User: The target is the outer membrane lipoprotein BamD-like domain-containing protein from bacteria: MSATEKEFLQEGMTCLKNGDLERAEEIFKDFLRQFPGSDLADNACYQIAQINQKTGQKMKALSWLDYLLKNYPDSDAAYFAKDEREELQRELDAMVPGSPEEAFSKAKAAFEQGTHEVAEQLFREFLAHHGTHPLAGDAHYHLAVIYARQGRADAARRHGEILRRDFPGSDAAFMVGYLLGQKA

The starting design is a 93-residue minibinder: MGLSKKERKQVAYRAYYLAYEFARLAAEFTDDPAEAAEFIDRLFDLVEKVLKENGIDEDGDDDDDDDVDDDDIDELLDDLADKFKELMAKLDD

Modelled complex:
């Protein structure tokens, strides 16, 4: 590792700090062209992945994280890339149009915004298509919350019973007991 | 018969995922990070070009395009895969 390599990489980091993402990415790619055997090549790959994630090119970012993990598995950058890759993969799964994760995410967003009629509809649609999905327990829980807030105690209780029956041991089954004043 | 906004996003997602799969395969043929950078750029640039040429891009929330059907989508993705295979063959050489 030479002082020239460090200075080159620092130029890219400065562009990142200034928000010049396209220029920063070009600098890191030029670094890889000029110094392909550098001990800092893992860092350049990591920064390219981070830039692509920031610009919304998530599949491209994932490609760079996978390249980094394959070719520099024992590097410092790879150590951080493992967890970030998993999080990016989860984010991409939630973006798959028509996926259970996307449907659940939309329902939860409506719930958090307080649009409970929309949230109820979306959670019911989620359950109709994905009733055995791991997120189904959380959907039943949110419906129980919505129904309890509406004063529909029998509907809320029915979802609590489904949670206890079909998702025993889940956090949702535990929490619904406190919601409904029932300690199972 | 036109594609809904949701269906256009599905096609775009599938196209980008295909490029990602080819990028993973390419790692078997190069440990040169500059070569990898060029290949990854060409894969994703090609996706953007093909999607734009067929009126299916992520910035196109325009609901006016009703001419793309399901058979055209499968053909588009097959054509894209063929182009990726050509790029991969050049990398293997």
């Amino acid at each position: 590792m030479s002082a020239t390599e460090k200075e080159f990489l620092q130029e890219g980091m400065t562009c990142l700090k200034n928000g010049d993402l396209e220029r920063a990415e070009e600098i890191f790619k030029d670094f890889l062209r000029q110094f392909p055997g550098s001990d800092l090549a893992d860092n350049a790959c990591y920064q390219i992945a981070q830039i692509n994630q920031k610009t919304g090119q998530k599949m491209k970012a994932l490609s760079w994280l996978d390249y980094l993990l394959k070719n520099y598995p024992d590097s410092d950058a790879a150590y951080f890339a493992k967890d970030e890759r998993e999080e990016l993969q989860r984010e991409l799964d939630a973006m798959v149009p028509g996926s259970p994760e996307e449907a659940f995410s939309k329902a939860k967003a409506a719930f958090e915004q307080g649009t409970h009629e929309v949230a109820e509809q979306l959670f019911r649609e989620f359950l109709a298509h994905h009733g055995t999905h791991p997120l189904a327990g959380d959907a039943h829980y949110h419906l129980a919350v919505i129904y309890a807030r509406q004063g529909r105690a029998d509907a809320a209780r029915r979802h609590g019973e489904i949670l206890r029956r079909d998702f025993p041991g889940s956090d949702a089954a535990f929490m619904v007991g406190y919601l409904l004043g029932q300690k199972a | 018969m036109g594609l809904s906004k949701k269906e256009r996003k599905q096609v775009a997602y599938r196209a980008y995922y295909l490029a990602y799969e080819f990028a993973r395969l390419a790692a078997e043929f190069t440990d040169d990070p500059a070569e990898a950078a060029e290949f990854i750029d060409r894969l994703f640039d090609l996706v953007e070009k093909v999607l734009k040429e067929n009126g299916i891009d992520e910035d196109g929330d325009d609901d006016d395009d009703d001419d793309v059907d399901d058979d055209d989508i499968d053909e588009l993705l097959d054509d894209l895969a063929d182009k990726f295979k050509e790029l991969m063959a050049k990398l293997d050489d």

Where do they meet?

Expert: Binder helix 1 runs along the target's Met59, Asp66, Val96 and Pro97. Helix 2 rests against target Leu32, Pro36, Trp64 and Tyr67, near Lys29 and Lys60. All structures and binding outcomes here are computed, not measured.

User: Does editing binder Pro33 to Val, Ala37 to Val and Phe44 to His compromise binding?

Expert: Yes, predicted binding drops, so the start remains the incumbent, the best design so far. Val33 loses target Tyr67, Val37 adds target Lys29 and Leu32, and His44 hydrogen-bonds to target Ser63. The binder shifts, and no single edit can be blamed.

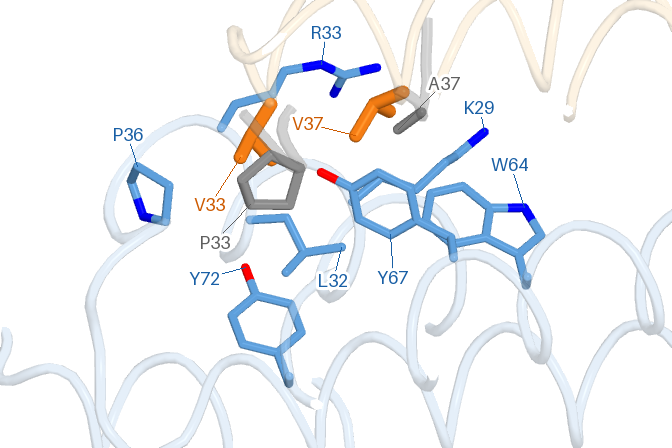
Pro33 to Val and Ala37 to Val near target Leu32, Trp64 and Tyr67, with old side chains gray, new ones orange and target residues blue. These views use one predicted model apiece and draw its polar contacts as dashes; some don't hold up in repeat predictions, and the text doesn't count them.

User: Does Thr30 to Asp weaken or strengthen the grip?

Expert: Neither, the predicted grip is essentially unchanged, and Thr30 stays. Either loop residue only grazes target Tyr67, though the pose moves.

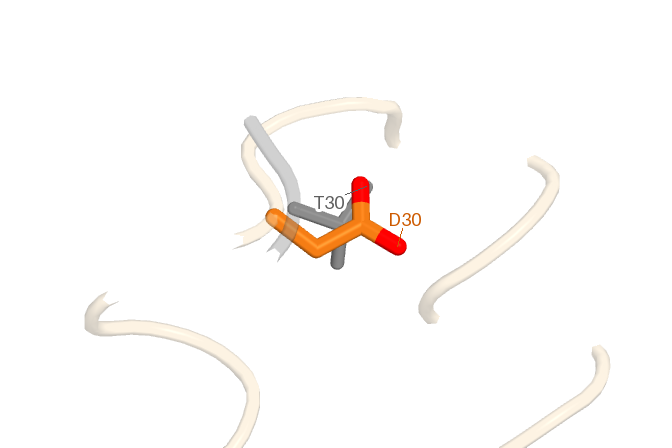
Thr30 to Asp, with no target residue close enough to draw.

User: Up, down or flat: how does Tyr13 to Asn affect binding?

Expert: Down, in the prediction. Tyr13, on helix 1, lies against target Met59 and Val96, while Asn keeps only Val96 as the binder shifts. A small polar side chain probably covers this greasy patch less well.

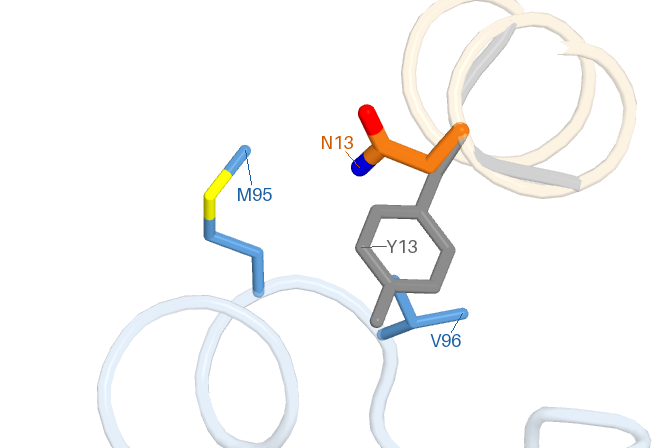
Tyr13 to Asn beside target Met95 and Val96.

User: Does Glu48 to Gln strengthen the hold?

Expert: No, modelled binding stays roughly where it was. The pose shifts, but either helix 2 residue merely brushes target Gln57, so the charge seems unimportant.

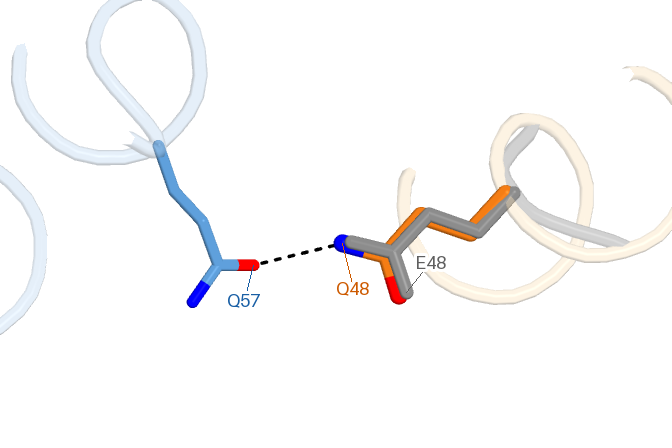
Glu48 to Gln near target Gln57.

User: Would the Glu28 to Arg mutant be preferred over the incumbent?

Expert: No, neither is predicted to bind better. Glu28, on helix 1, only skims target Lys70, and Arg makes no lasting contact, so reversing the charge has little to disturb.

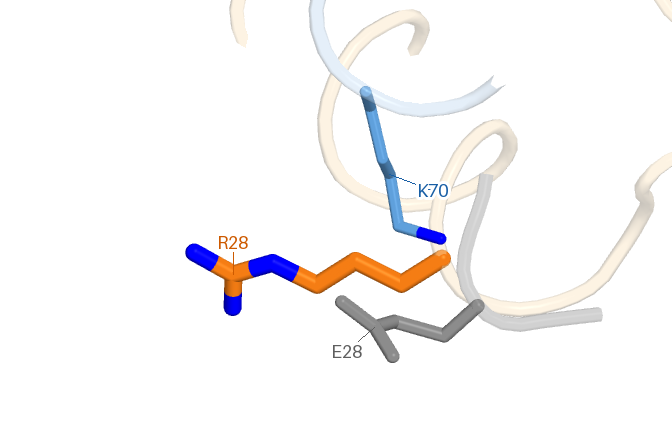
Glu28 to Arg near target Lys70.

User: Does binder Asp92 to Leu compromise binding?

Expert: No, it's a predicted improvement and becomes the incumbent. Neither residue at this helix 3 position steadily touches the target, so contacts don't explain the gain. Leucine may suit the binder's own helix better.

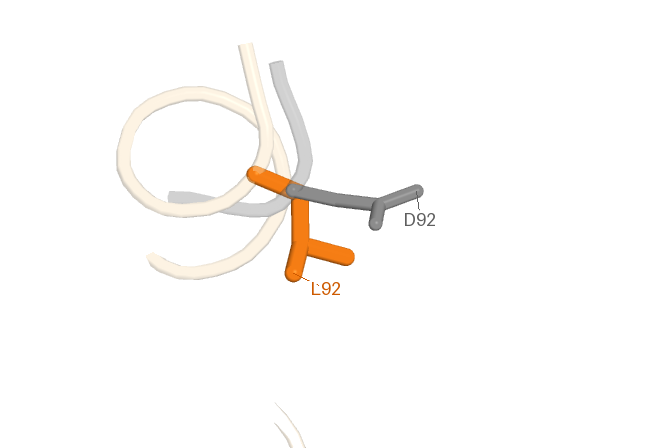
Binder Asp92 to Leu, with no target residue close enough to draw.

User: Does Pro33 to Ser weaken or strengthen the grip?

Expert: It weakens the predicted grip sharply. Ser keeps target Leu32 and Tyr67 and adds a backbone hydrogen bond to the latter, but loses target Pro36. Proline's rigid ring may help shape the start of helix 2.

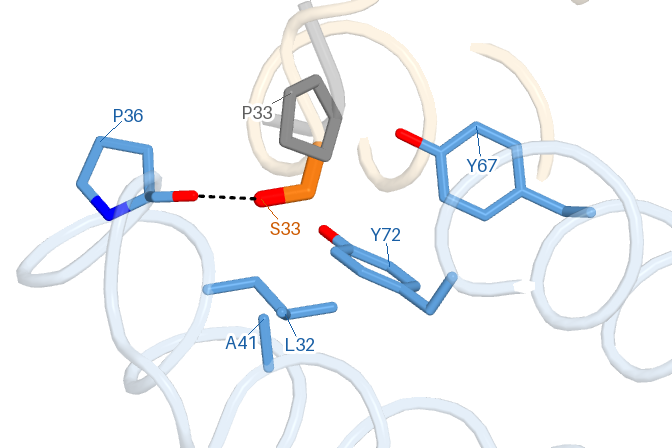
Pro33 to Ser among target Leu32, Pro36 and Tyr67.

User: Up, down or flat for Tyr20 to Phe?

Expert: Down, as computed. The ring, on helix 1, still sits against target Met59, Leu62 and Ser63, but the hydrogen bonds to target Asp66 and Arg85 vanish. Only a hydroxyl is removed, so those bonds very likely matter.

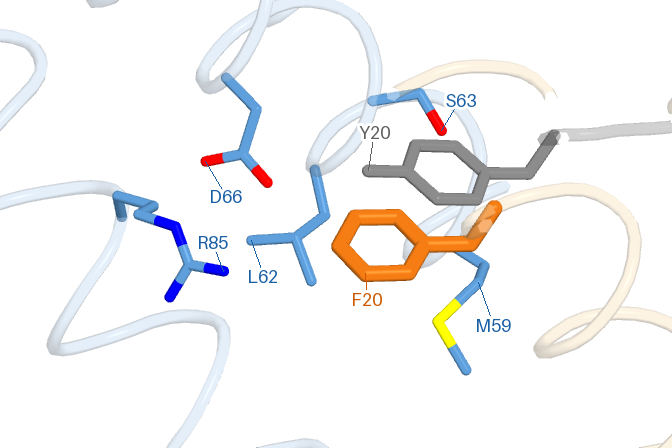
Tyr20 to Phe with target Met59, Asp66 and Arg85.

User: Do Lys6 to Leu, Glu28 to Asp and Glu48 to Asp together strengthen the hold?

Expert: No, predicted binding is about level, so none is kept. Leu6 lets go of target Pro97, and Asp48 leaves target Gln57. In this incumbent Glu28 forms a salt bridge with target Lys70, which Asp preserves.

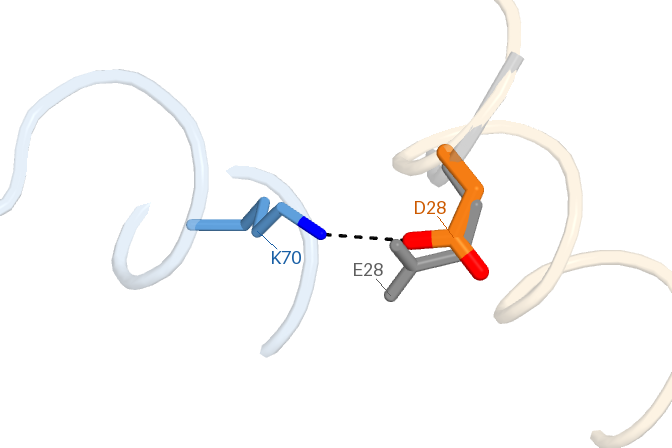
Glu28 to Asp beside target Lys70.

User: Would a mutant with binder Ala37 to Ile, Asp66 to Ile and Leu91 to Ile be preferred?

Expert: Yes, it is predicted to bind better, and all three edits join Leu92 in the incumbent. Ile37 keeps alanine's contacts with target Lys29 and Trp64 and adds Arg33, perhaps filling the space better. The other two make no steady target contact.

The binder also shifts: its Lys9 reaches target Met95, and its Gln10 hydrogen-bonds to the backbone of target Pro97, while its Tyr13 leaves target Met59 and Val96. The credit can't be divided among the edits.

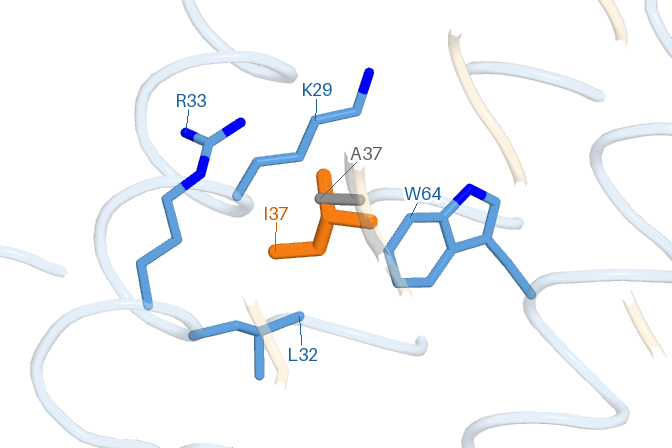
Ala37 to Ile among target Lys29, Arg33 and Trp64.

User: Do Tyr13 to Trp, Tyr17 to Leu and Glu38 to Asp compromise binding?

Expert: Yes, severely in the prediction. Tyr17, on helix 1, now touches target Met59, Leu92, Val96 and Glu101 and hydrogen-bonds to Gln89 and Asp93; Leu retains only Met59. Trp13 trades target Leu92 for Met59 and Val96 as the pose moves, and position 38 stays off the interface. Leu17 is the likeliest cause, though it isn't isolated.

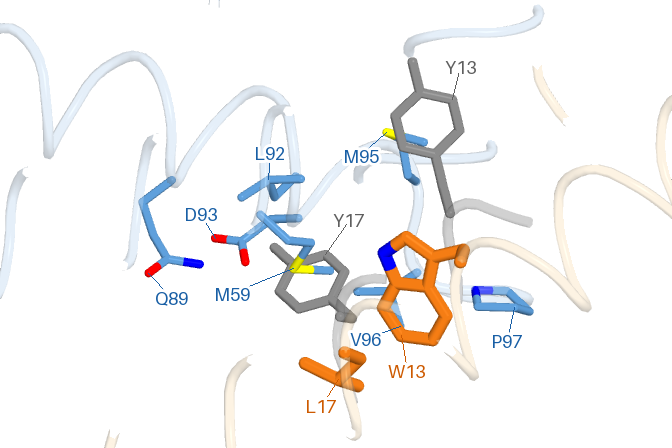
Tyr17 to Leu and Tyr13 to Trp near target Met59, Gln89, Asp93 and Val96.

User: Do Gln10 to Lys, Ala36 to Gln and Asp78 to Lys weaken or strengthen the grip?

Expert: Neither, by the prediction, so the incumbent stands. Lys10 loses the hydrogen bond to target Pro97, Gln36 gains one to target Asn71, and Lys78 settles against target Thr132 and Pro134. Gains and losses may cancel.

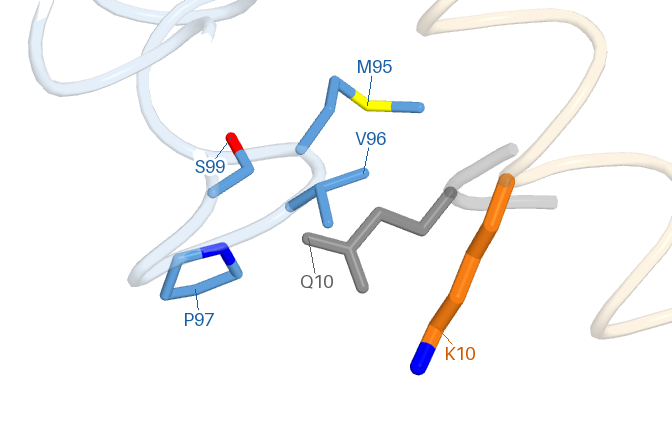
Gln10 to Lys near target Val96 and Pro97.

User: Up, down or flat for Tyr17 to Gln?

Expert: Predicted binding goes down. Like Leu, Gln keeps only target Met59, and the binder shifts. With both a greasy and a polar replacement losing the same contacts, the site seems to need tyrosine's long ring and hydroxyl tip.

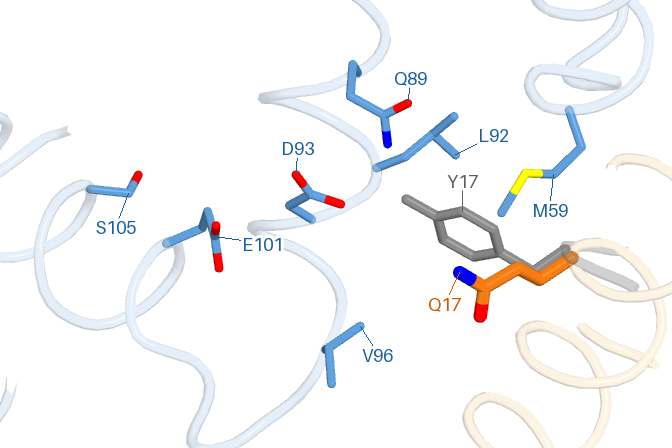
Tyr17 to Gln with target Met59, Gln89 and Asp93.

User: Do Leu18 to Ile, Phe22 to Leu and Asp41 to Pro strengthen the hold?

Expert: No, predicted binding gets far weaker, with no reliable placement of the binder. In the incumbent, Leu18 and Phe22 cover target Pro134 and Leu135, and Asp41 forms salt bridges with target Lys29 and Lys60. Proline removes that charge and could kink helix 2, but the other edits may contribute.

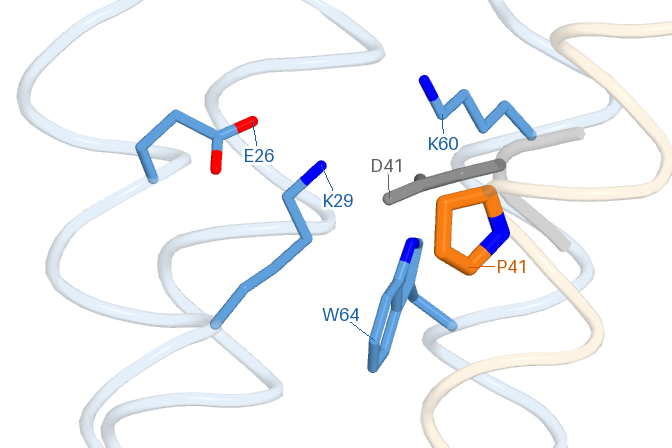
Asp41 to Pro near target Lys29 and Lys60.

User: Would the Ala34 to Tyr mutant be preferred?

Expert: No, the two are predicted to bind about equally, so Ala34 stays. Either helix 2 residue touches only target Arg33; the larger ring finds no further partner.

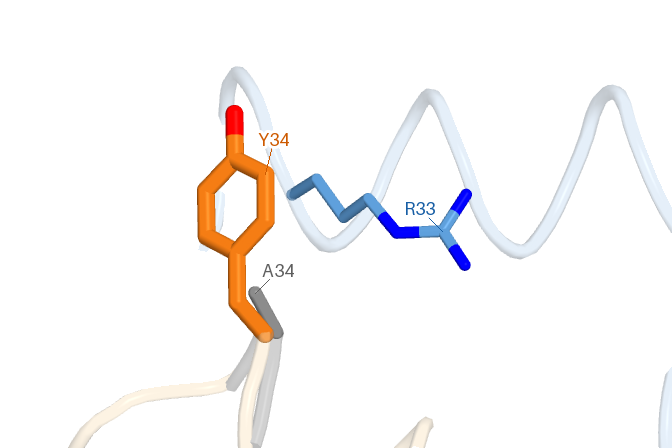
Ala34 to Tyr beside target Arg33.

User: Do Gln10 to Lys, Arg14 to Gln and Pro33 to Phe compromise binding?

Expert: Yes, the predicted loss is large. Gln14 gives up all of arginine's contacts, including the salt bridge to target Glu101. Phe33 adds target Tyr67 and Asn71, but the pose shifts and binder Tyr17 loses its hydrogen bonds. Lys10 again drops its bond to target Pro97, which was tolerated earlier, so the other two edits are likelier causes.

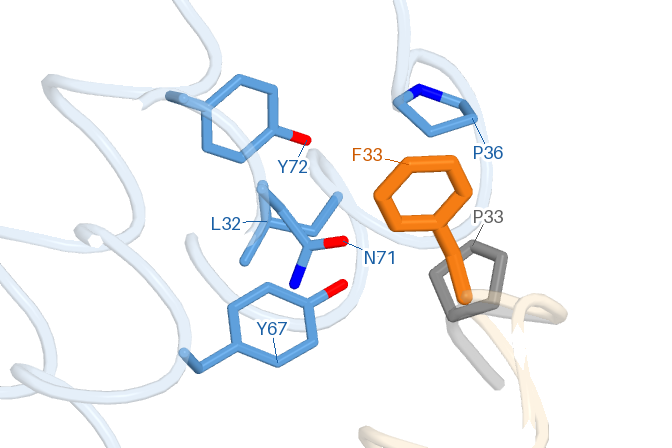
Pro33 to Phe among target Pro36, Tyr67 and Asn71.

User: Do Tyr20 to Val, Arg24 to Val and Leu25 to Trp weaken or strengthen the grip?

Expert: They greatly weaken the predicted grip, leaving no dependable pose. Valines cannot supply Tyr20's hydrogen bonds or Arg24's salt bridges to target Asp66 and Glu112. Trp may also crowd target Asp171 and Ala172, where Leu25 rests. Their separate effects are unknown.

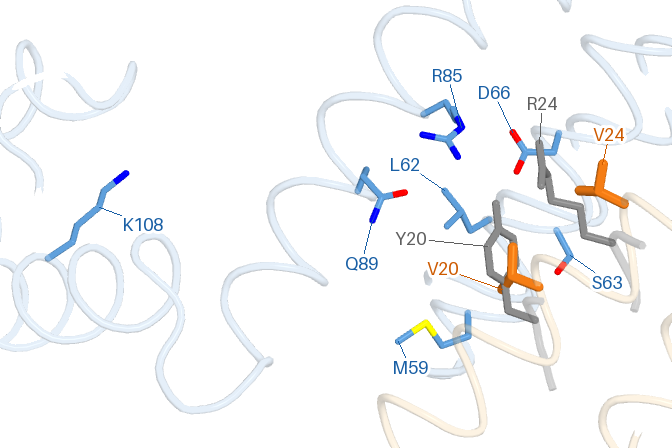
Tyr20 to Val and Arg24 to Val near target Asp66, Arg85 and Lys108.

User: Which design is best overall?

Expert: The incumbent carrying binder Ala37 to Ile, Asp66 to Ile, Leu91 to Ile and Asp92 to Leu. It has a confidently modelled interface and is predicted to bind better than the start.

Its sequence is: MGLSKKERKQVAYRAYYLAYEFARLAAEFTDDPAEAIEFIDRLFDLVEKVLKENGIDEDGDDDDDIDVDDDDIDELLDDLADKFKELMAKILD

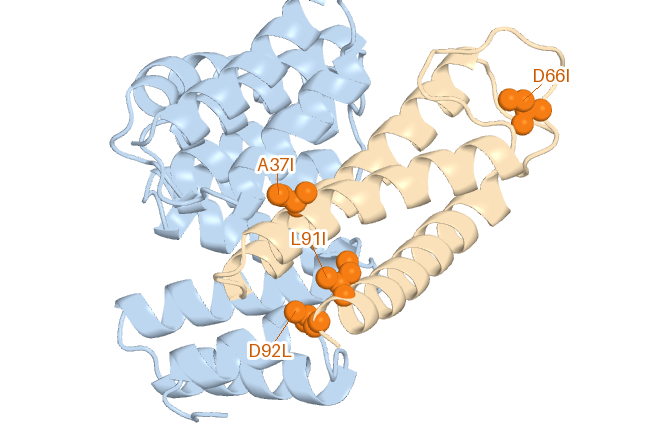
The final complex, target pale blue and binder pale orange, with side chains that differ from the start as orange spheres.

User: What does this target want from a binder?

Expert: The predictions favor tyrosines along helix 1: Tyr17 reaching target Gln89 and Asp93, Tyr20 bonding to target Asp66 and Arg85, and Tyr13 covering hydrophobic surface. On helix 2 they favor proline at 33. Single edits support each of these.

With less certainty, because the edits came in groups, they favor Arg14 and Arg24 facing target acids, Asp41 between target lysines, hydrophobic Leu18, Phe22 and Leu25, and Ile37 against target Trp64. Leucine at binder position 92 is favored despite lying off the interface.

Binder positions 28, 30, 34 and 48 tolerate the replacements tried without predicted gain. The edits to avoid are those that shrink the tyrosines, remove Tyr20's hydroxyl or replace Pro33, and probably those that strip the salt bridges at 14, 24 and 41 or put proline in the middle of helix 2.